Side-chain edits to a minibinder against a universal stress protein

The starting design was a 67-residue minibinder that laid its third strand alongside a strand of the target, a universal stress protein. All structures and binding effects reported here, however plausible, were computed and not measured.

Target sequence: MPTEHRRILVAIDGSHASDRALDEAIGLARLSHAELHIIHVLDDLSISMAFNPYAGYYTGELISQLRQDGAQLLARAAARASAAGAVVQTALYDDLGLPVRERILEIARSWPADLIVMGTHGRRGVDRALLGSCAEGVVRAASVPVLLVRAA

Starting design: SAAERIRIIEVELPDGEIRPAVLVRDGVFLFFGAGFLEADDDDDEPDAEERERQRRRARRLARLLLA

Predicted complex (target, then binder):
């Protein structure tokens, strides 16, 4: 009987929704012995905050801090997944011109993923809408199932 | 007596489009790729065998999440 290997792509950004999404993905990976690919994509807002309007350029120190924060986020996520017995890899993406949803969709096609897992909202969620714009874009365009998880 | 615990709900997106999803548990929603739950493909329908295989995979996944 074929089976049991699943390739789960998990996108995280440190929000409560993405933390819950990671927990759901880890649980599923334990049950099915799936591989986890945990990614963090620096978004345009994070990178635009590194822009210095007085100097007209990005500061290298602030960009380095954003990358370091992302690496720490991924290291903690990988530690949680590994402690639960999941096979896990991580990647940080800092593409300036590619929307977060597009990077997620690209990775899902190229790895490939059988399932995408993410929060319904990122760090700046809109409480009125069920889905934030990134989650909505992924659901509209994904060719595989998408598990969306809301913060409490 | 269908012992199905799979609940399919309708989710309205911001532009008014309605998408089906499985409510796995509070705050956890499983959305399928386009065409999984609909027989709609206008000009070029996918292979019925492949669509059925994809639906079985999605249901199996939903059952794992519900366990």
């Amino acid at each position: 009987m074929p089976t049991e290997h699943r390739r789960i792509l998990v996108a995280i950004d440190g929000s409560h929704a993405s933390d819950r999404a990671l927990d759901e993905a880890i649980g599923l990976a334990r049950l099915s012995h799936a591989e986890l690919h945990i990614i963090h994509v620096l978004d345009d807002l994070s990178i635009s905050m590194a822009f210095n309007p007085y100097a007209g350029y990005y500061t290298g120190e602030l960009i380095s801090q954003l990358r370091q924060d992302g690496a720490q986020l991924l290291a903690r996520a990988a530690a949680r997944a590994s402690a639960a017995g999941a096979v896990v890899q991580t990647a940080l993406y800092d593409d300036l011109g590619l929307p977060v949803r597009e990077r997620i969709l690209e990775i899902a096609r190229s790895w490939p993923a059988d399932l995408i897992v993410m929060g319904t909202h990122g760090r700046r969620g809109v409480d009125r809408a069920l889905l934030g714009s990134c989650a909505e874009g992924v659901v509209r365009a994904a060719s595989v199932p998408v598990l969306l998880v809301r913060a409490a | 007596s269908a012992a199905e615990r799979i609940r399919i709900i309708e989710v309205e997106l911001p532009d008014g489009e309605i998408r089906p999803a499985v409510l796995v548990r509070d705050g956890v929603f499983l959305f399928f790729g386009a065409g999984f739950l609909e027989a709609d493909d206008d000009d070029d329908e996918p292979d019925a065998e492949e669509r059925e295989r994809q639906r079985r995979r999605a249901r199996r996944l939903a059952r794992l999440l519900l366990a």

Backbone hydrogen bonds joined binder Gly27, Phe29 and Phe31 to target Arg150, Leu148 and Val146, respectively, with the side chains of binder Val28 to Phe31 resting on a largely hydrophobic surface. On one side, binder Asp15 and Glu17 formed salt bridges with target Arg140. On the other, binder Arg25 paired with target Glu24, and leucines of the binder's helix covered target Leu28. Each variant was made from the best design so far, called the template, and compared with it.

Variant 1. The edit Leu64Trp enlarged a residue of the binder's helix that had packed on target Leu28. It seemed to leave predicted affinity intact, and the template was kept. The tryptophan lay against target Pro2 instead, while binder Leu61 lost its contacts with target Leu28 and Leu115. The bulky ring may have traded one patch of packing for another.

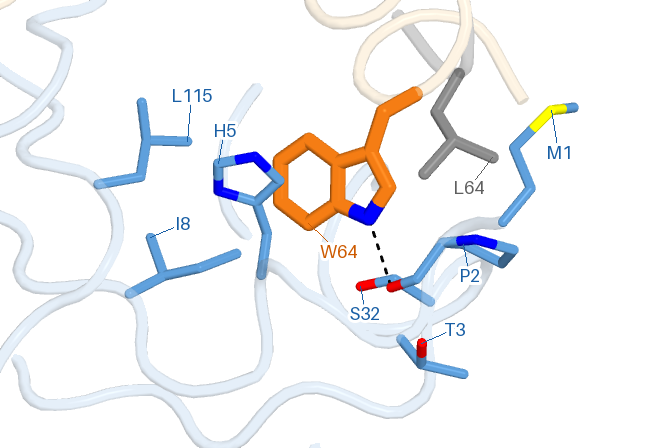
Leu64Trp near target Pro2, His5, Ser32 and Leu115, with the old side chain in gray, the new one in orange and target residues in blue. The close-ups each come from a single predicted structure, whose polar contacts are dashed; the description keeps to bonds found in a majority of the models.

Variant 2. Arg19Trp replaced a residue of the binder's second strand that had grazed target Val139 and Arg140. Gly27Gln changed the loop glycine whose backbone bonded to target Arg150. The predicted outcome was a loss of binding, and neither edit was kept. Yet the tryptophan packed on target Val139 and Arg140, and the glutamine retained the backbone bond and added a hydrogen bond to target Arg20. The contacts did not explain the loss, though the loop may need a backbone shape that glycine adopts most easily.

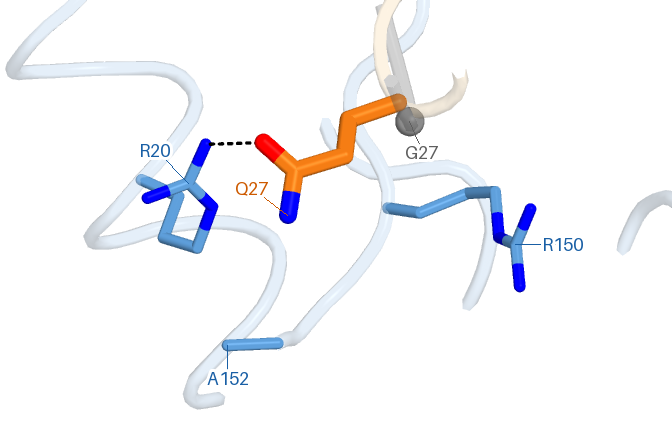
Gly27Gln with target Arg20, Arg150 and Ala152.

Variant 3. Leu64Met put a more flexible side chain in place of the helix leucine that sat on target Leu28. It yielded a binder predicted to grip the target about as firmly as the template, which stayed. The methionine packed on target Ser32 instead. Together with variant 1, this suggested that the position accepted hydrophobic side chains of quite different shapes.

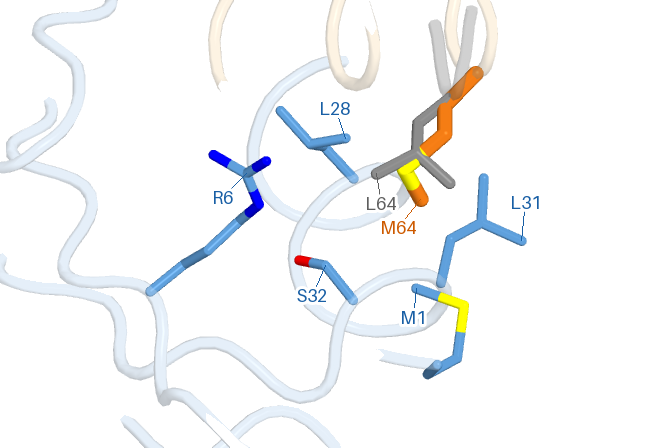
Leu64Met with target Arg6, Leu28, Leu31 and Ser32.

Variant 4. Gly33Pro altered the loop after the binder's third strand, where the glycine had only brushed target Ala142, Val144 and Pro145. Modelled binding rose, and this variant became the template. The proline packed on target Ser143, Val144 and Pro145, and neighbouring binder Phe32 gained contact with target Pro145. The ring probably supplied nonpolar surface that glycine lacked, and it may also have stiffened the loop in a shape suited to the target.

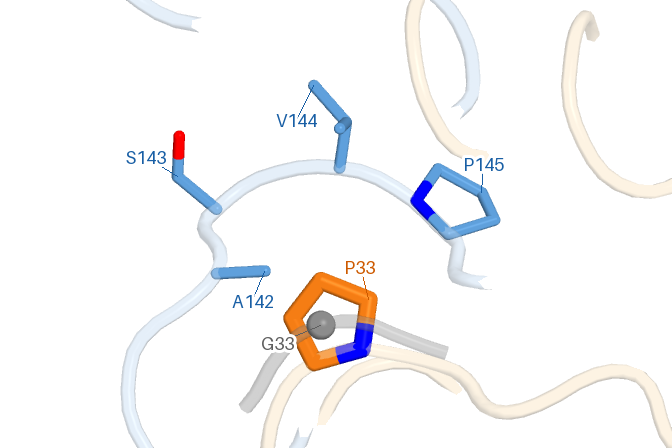
Gly33Pro beside the target loop from Ala142 to Pro145.

Variant 5. Phe31Asn replaced a third-strand residue that had packed on target Val139 and Leu148 and bonded to the backbone of target Val146. Arg60His removed a helix arginine that formed a salt bridge with target Glu4 in the template. The pair probably impaired binding, according to the prediction, and was dropped. The asparagine kept the same partners, but the histidine made no lasting contact. Binder Leu13 left target Arg140, whose backbone gained a hydrogen bond from binder Arg19. A small polar amide on a hydrophobic patch was a plausible cause, as was the lost salt bridge.

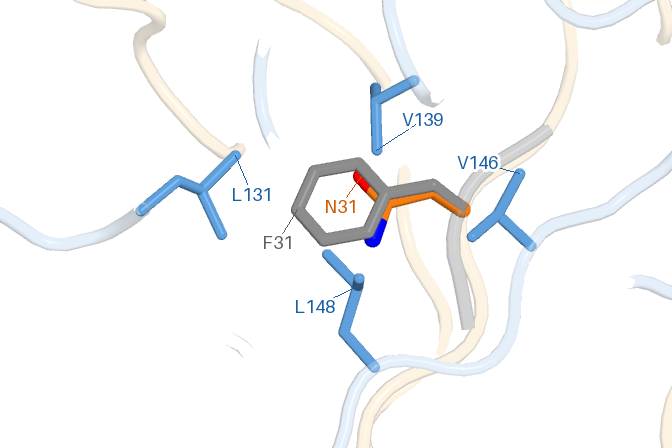
Phe31Asn with target Leu131, Val139, Val146 and Leu148.

Variant 6. Asp15Ser neutralized a binder loop residue that had paired with target Arg140 but also lay near the like charge of target Glu136. Leu65Ala shortened a helix residue that had packed on target Leu28 and Leu147. With both in place, the binder appeared to match the template in predicted binding, so the template stood. The serine hydrogen-bonded to target Glu136, the alanine only skimmed target Leu28, and binder Arg60 settled on target Thr3. The new bonds and relief of repulsion may have offset the lost salt bridge and packing.

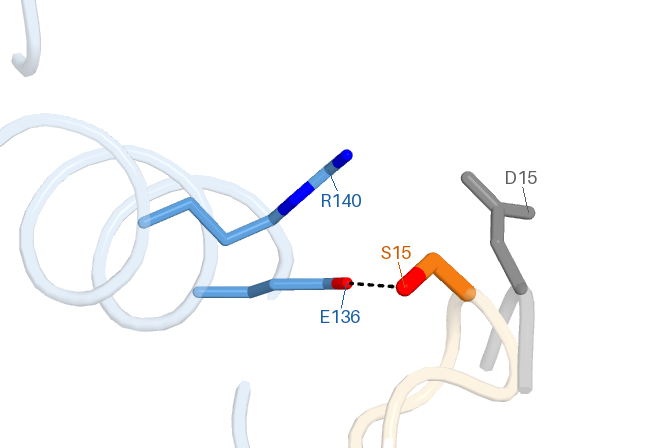
Asp15Ser with target Glu136 and Arg140.

Variant 7. Pro14Phe changed a binder loop residue resting on target Glu136, and Glu17Arg reversed the charge of a second-strand residue paired with target Arg140. The edits seemed to leave computed affinity unchanged and were not adopted. The phenylalanine spread over target Ala129, Ser133 and Glu136, and its backbone bonded to that glutamate. The arginine found no stable partner, binder Leu13 came off target Arg140, and binder Leu65 reached target Pro145. Wider packing may have compensated for the missing salt bridge.

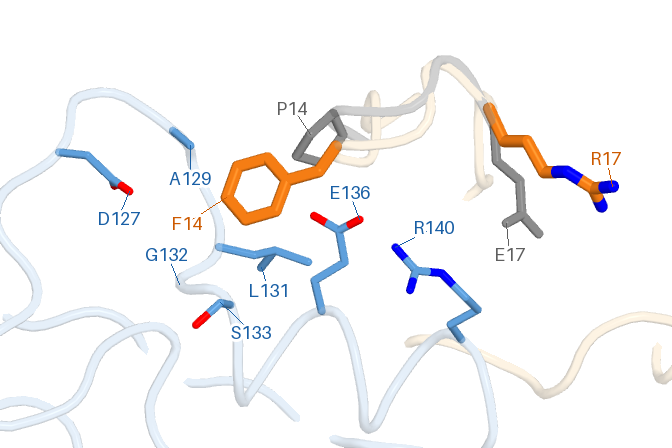
Pro14Phe and Glu17Arg with target Ala129, Ser133, Glu136 and Arg140.

Variant 8. Phe29Leu trimmed a third-strand residue that bonded to the backbone of target Leu148 and, in the template, packed on target Arg150. Ala58Ile enlarged a helix residue with no persistent target contact. The predicted outcome was a gain in binding, and both edits entered the template. The leucine kept the backbone bond but left target Arg150, and the isoleucine stayed clear of the target. Elsewhere, binder Pro33 reached target Ala142, binder Leu65 packed on target Pro145, and the backbone of binder Leu64 bonded to target Arg6. The binder may have seated itself better overall, but neither edit could be credited alone.

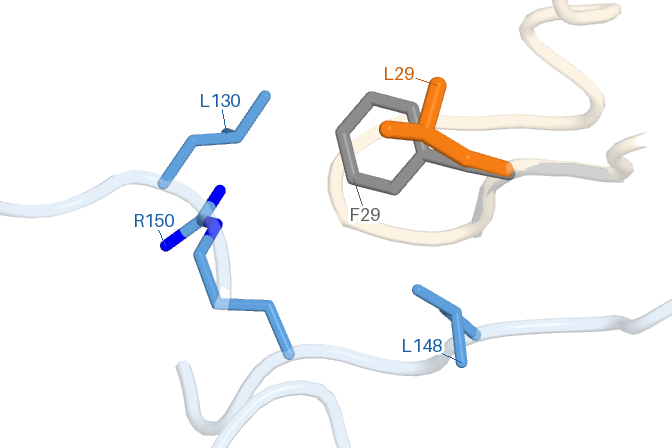
Phe29Leu with target Leu130, Leu148 and Arg150.

Variant 9. Phe32Pro replaced a binder loop residue that had packed on target Pro145, and Arg57Glu reversed the charge of a helix residue without a regular target partner. They yielded a binder expected to grip about as firmly as the template, which was retained. The proline only grazed target Pro145, and the glutamate only grazed target His5. Binder Ala34 packed on target Ala141 and made a backbone bond with target Ala142, while binder Arg19 bonded to the backbone of target Val139. The contacts gained in variant 8 disappeared, so gains and losses may have cancelled.

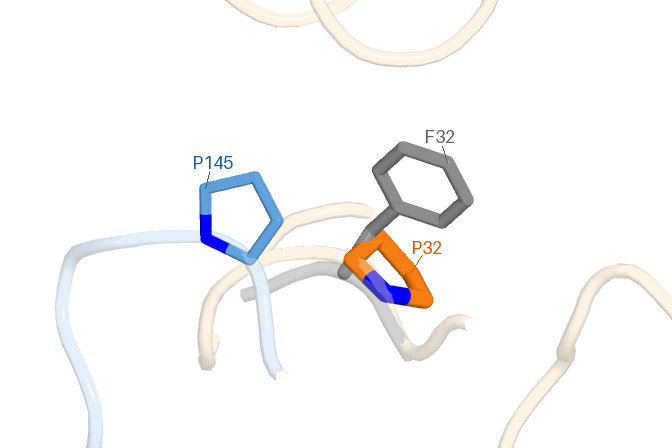
Phe32Pro beside target Pro145.

Variant 10. Val28Thr and Leu30Ile both changed the binder's third strand. The valine had packed on target Glu24, Leu147 and Val149, and the leucine on target Leu147. Modelled binding dropped sharply, and the edits were discarded. Both new residues touched target Leu147, but the threonine lost the valine's other partners. Binder Pro33 left target Ala142 and binder Leu65 left target Pro145, although binder Arg19 bonded to the backbone of target Val139. Threonine swaps one of valine's methyl groups for a hydroxyl, which probably suited this nonpolar site poorly, but isoleucine's different branching may also have contributed.

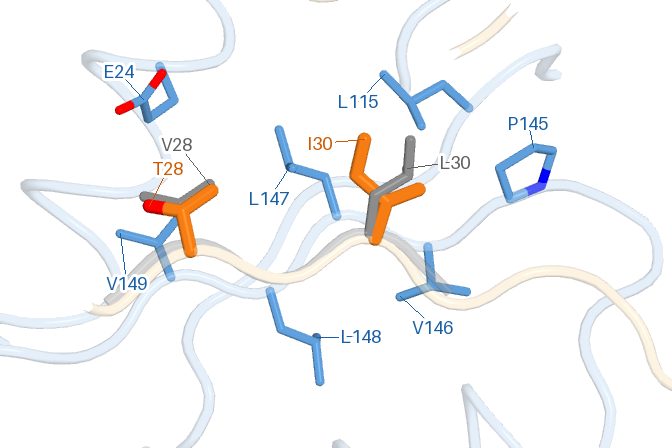
Val28Thr and Leu30Ile with target Glu24, Leu115, Leu147 and Val149.

Variant 11. Ala67Gln lengthened the binder's last residue, which had made only glancing contact with target Leu31. By prediction it probably made no difference to binding, and the template was unchanged. The glutamine touched that leucine just as lightly, as might be expected of a chain end at the rim of the interface.

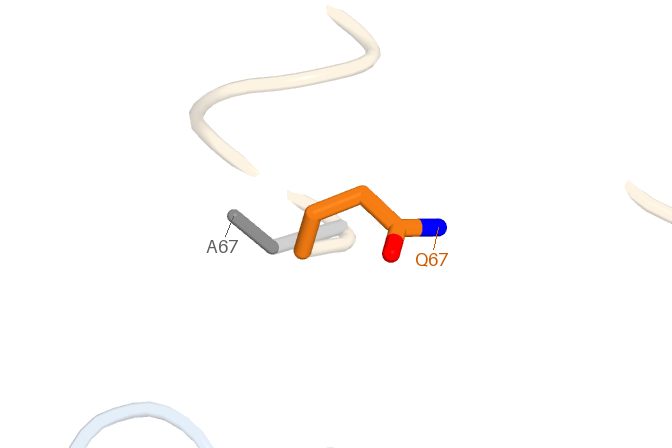
Ala67Gln, with no target residue close enough to be drawn.

Variant 12. Phe32Pro again removed the ring that lay on target Pro145, this time with Asp44Thr, in a binder loop position that had no steady hold on the target. With these edits in place, the binder was predicted to outbind the template and replaced it. The proline only brushed target Pro145, and the threonine made no lasting contact. As in variant 9, binder Ala34 packed on target Ala141 and bonded to the backbone of target Ala142, which binder Pro33 no longer covered. Binder Leu61 also reached target Pro145. The recurrence suggested that consecutive prolines steered binder Ala34 onto the target, though Asp44Thr may have shared in the gain.

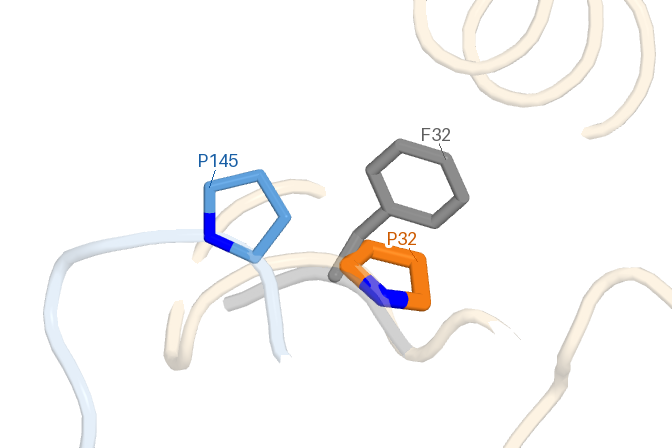
Phe32Pro, as made in variant 12, with target Pro145.

Variant 13. Val11Ala shortened a first-strand residue that had packed on target Leu130, and Gly27His replaced the glycine bonded to the backbone of target Arg150. The pair seemed to diminish predicted affinity greatly and was not kept. The binder could not be placed on the target with confidence, so no new contacts could be assigned. Lost hydrophobic packing, a strained loop at binder position 27, or both might have been responsible.

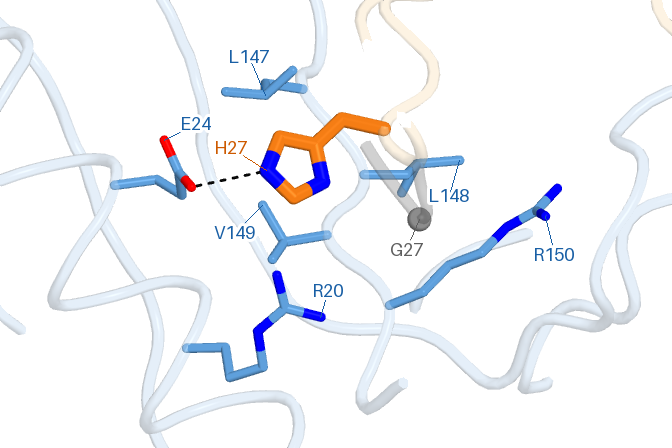
Gly27His with target Arg20, Glu24, Val149 and Arg150.

Variant 14. Val24Leu enlarged a second-strand residue that had just reached target Leu147. It came with Arg57Glu, at the helix position lacking a regular target partner. The computed outcome was a loss of binding, and the template stood. Neither new side chain engaged the target more than its predecessor, but binder Leu66 lost its packing on target Leu28. This hinted at a shift of the binder's helix without showing which edit caused it.

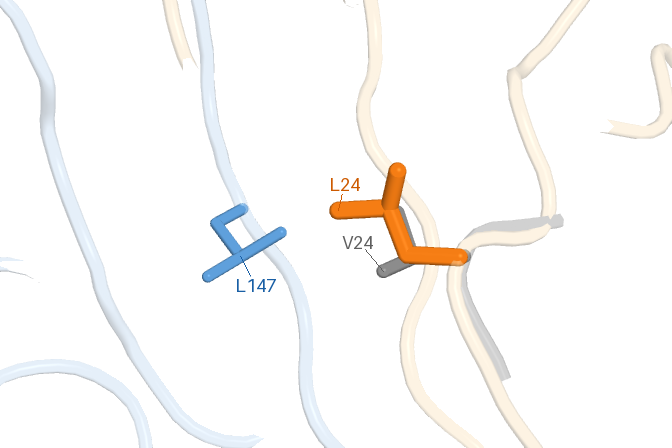
Val24Leu beside target Leu147.

Variant 15. Pro14Asn changed the binder loop residue on target Glu136, and Val28Glu put a charge in place of the valine on target Glu24, Leu147 and Val149. They yielded a binder predicted to grip less firmly than the template and were set aside. The asparagine packed on and hydrogen-bonded to target Glu136, which binder Leu13 also touched. The glutamate kept target Val149 but lost target Leu147 and sat near the like charge of target Glu24. Binder Asp26 lost its salt bridge with target Arg150, and binder Gly27 lost its backbone bond to that residue. Repulsion and poorer packing probably loosened this end of the strand, consistent with the nonpolar preference suggested by variant 10.

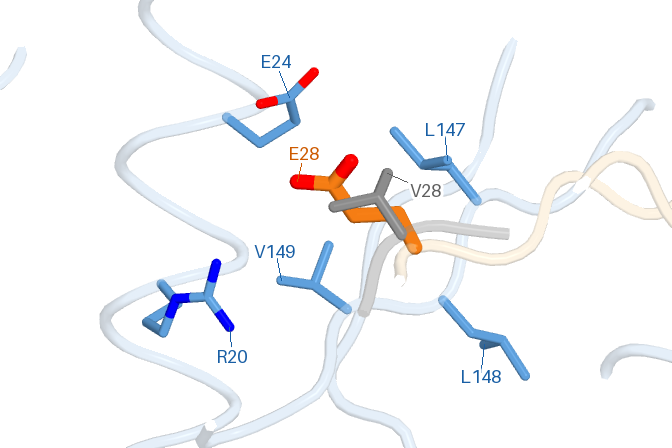
Val28Glu with target Arg20, Glu24, Leu147 and Val149.

Variant 16. Arg57Glu was tried alone, replacing the helix arginine that had no sustained target contact. Modelled binding fell, and the arginine was retained. The glutamate merely grazed target Arg6, but the helix contacts were rearranged. Binder Ile58 replaced binder Leu65 on target Pro145, and binder Leu64 and Leu65 replaced binder Leu66 on target Leu28. These exchanges did not clearly explain the loss, which may have reflected added negative charge near the binder's acidic loop. The edit could account for the loss in variant 14 and may have masked a benefit of Phe32Pro in variant 9.

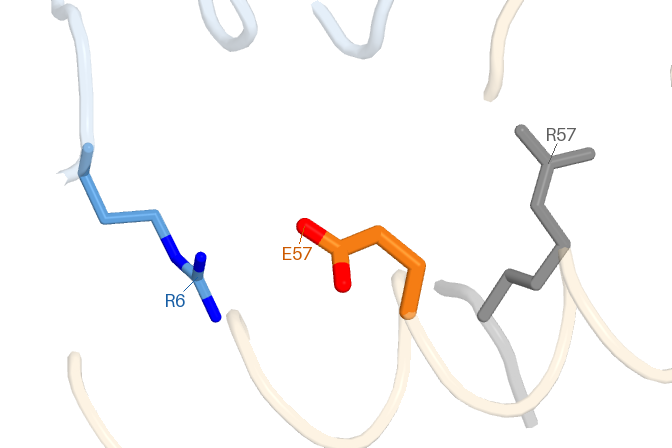
Arg57Glu near target Arg6, with the old binder laid onto the new pose.

Variant 17. Gly27Ser added a small side chain to the glycine bonded to target Arg150. Phe31Leu reduced the residue that had packed on target Val139 and Leu148 and bonded to the backbone of target Val146. The prediction was that these edits probably impaired binding severely, and they were not adopted. Both residues kept their partners, and the serine added a hydrogen bond to target Arg20, but binder Asp26 lost its salt bridge with target Arg150. As in variant 2, a changed loop shape may have cost more than the new bond supplied. Leucine may also have filled the hydrophobic patch less fully than phenylalanine.

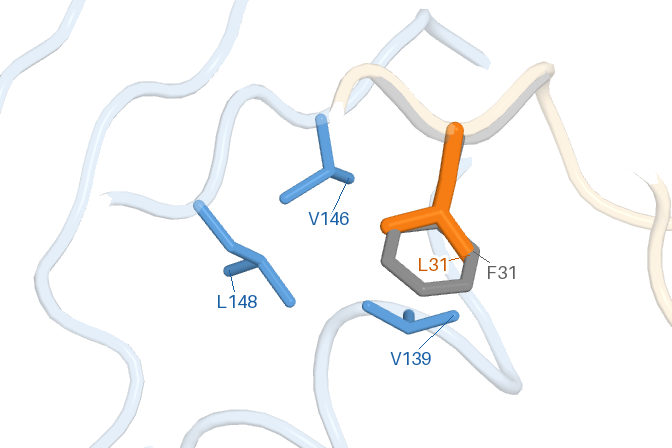
Phe31Leu with target Val139, Val146 and Leu148.

The best design overall was variant 12, which carried Phe29Leu, Phe32Pro, Gly33Pro, Asp44Thr and Ala58Ile. It was predicted to bind far better than the starting design, with a confidently modelled interface.

Final design: SAAERIRIIEVELPDGEIRPAVLVRDGVLLFPPAGFLEADDDDTEPDAEERERQRRRIRRLARLLLA

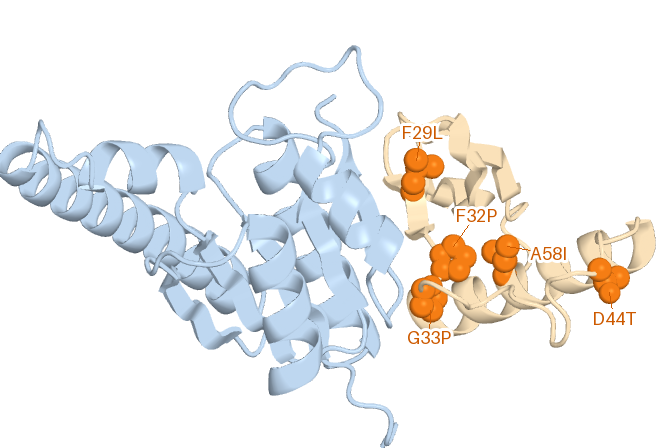
The final complex, with the target in pale blue, the binder in pale orange and the side chains that differ from the start as orange spheres.

The predictions favored a binder whose residues 27 to 31 paired backbone to backbone with the target strand from Val146 to Arg150. Along this stretch they favored glycine at binder position 27, a compact nonpolar valine at 28, leucines at 29 and 30, and an aromatic ring at 31 over target Val139 and Leu148. Every variant that replaced binder Gly27, Val28 or Phe31 was predicted to bind more weakly, although each also carried a second edit. Just beyond the strand, proline at binder position 33 was the only edit to improve predicted binding on its own. A second proline at 32 accompanied a further gain, with binder Ala34 bonded to the target loop.

Around this core, the favored design kept hydrophobic cover from binder Val11 on target Leu130, and from the helix leucines on target Pro145 and Leu28. It also matched charges, with binder Asp15 and Glu17 facing target Arg140, binder Arg25 facing target Glu24, and binder Asp26 facing target Arg150. Binder positions 14, 15, 17, 64, 65 and 67 appeared more tolerant of change. The predictions argued against polar or acidic side chains at binder position 28, smaller ones at 31, glutamate at 57, and giving up the glycine at 27 for a hydrogen bond to target Arg20.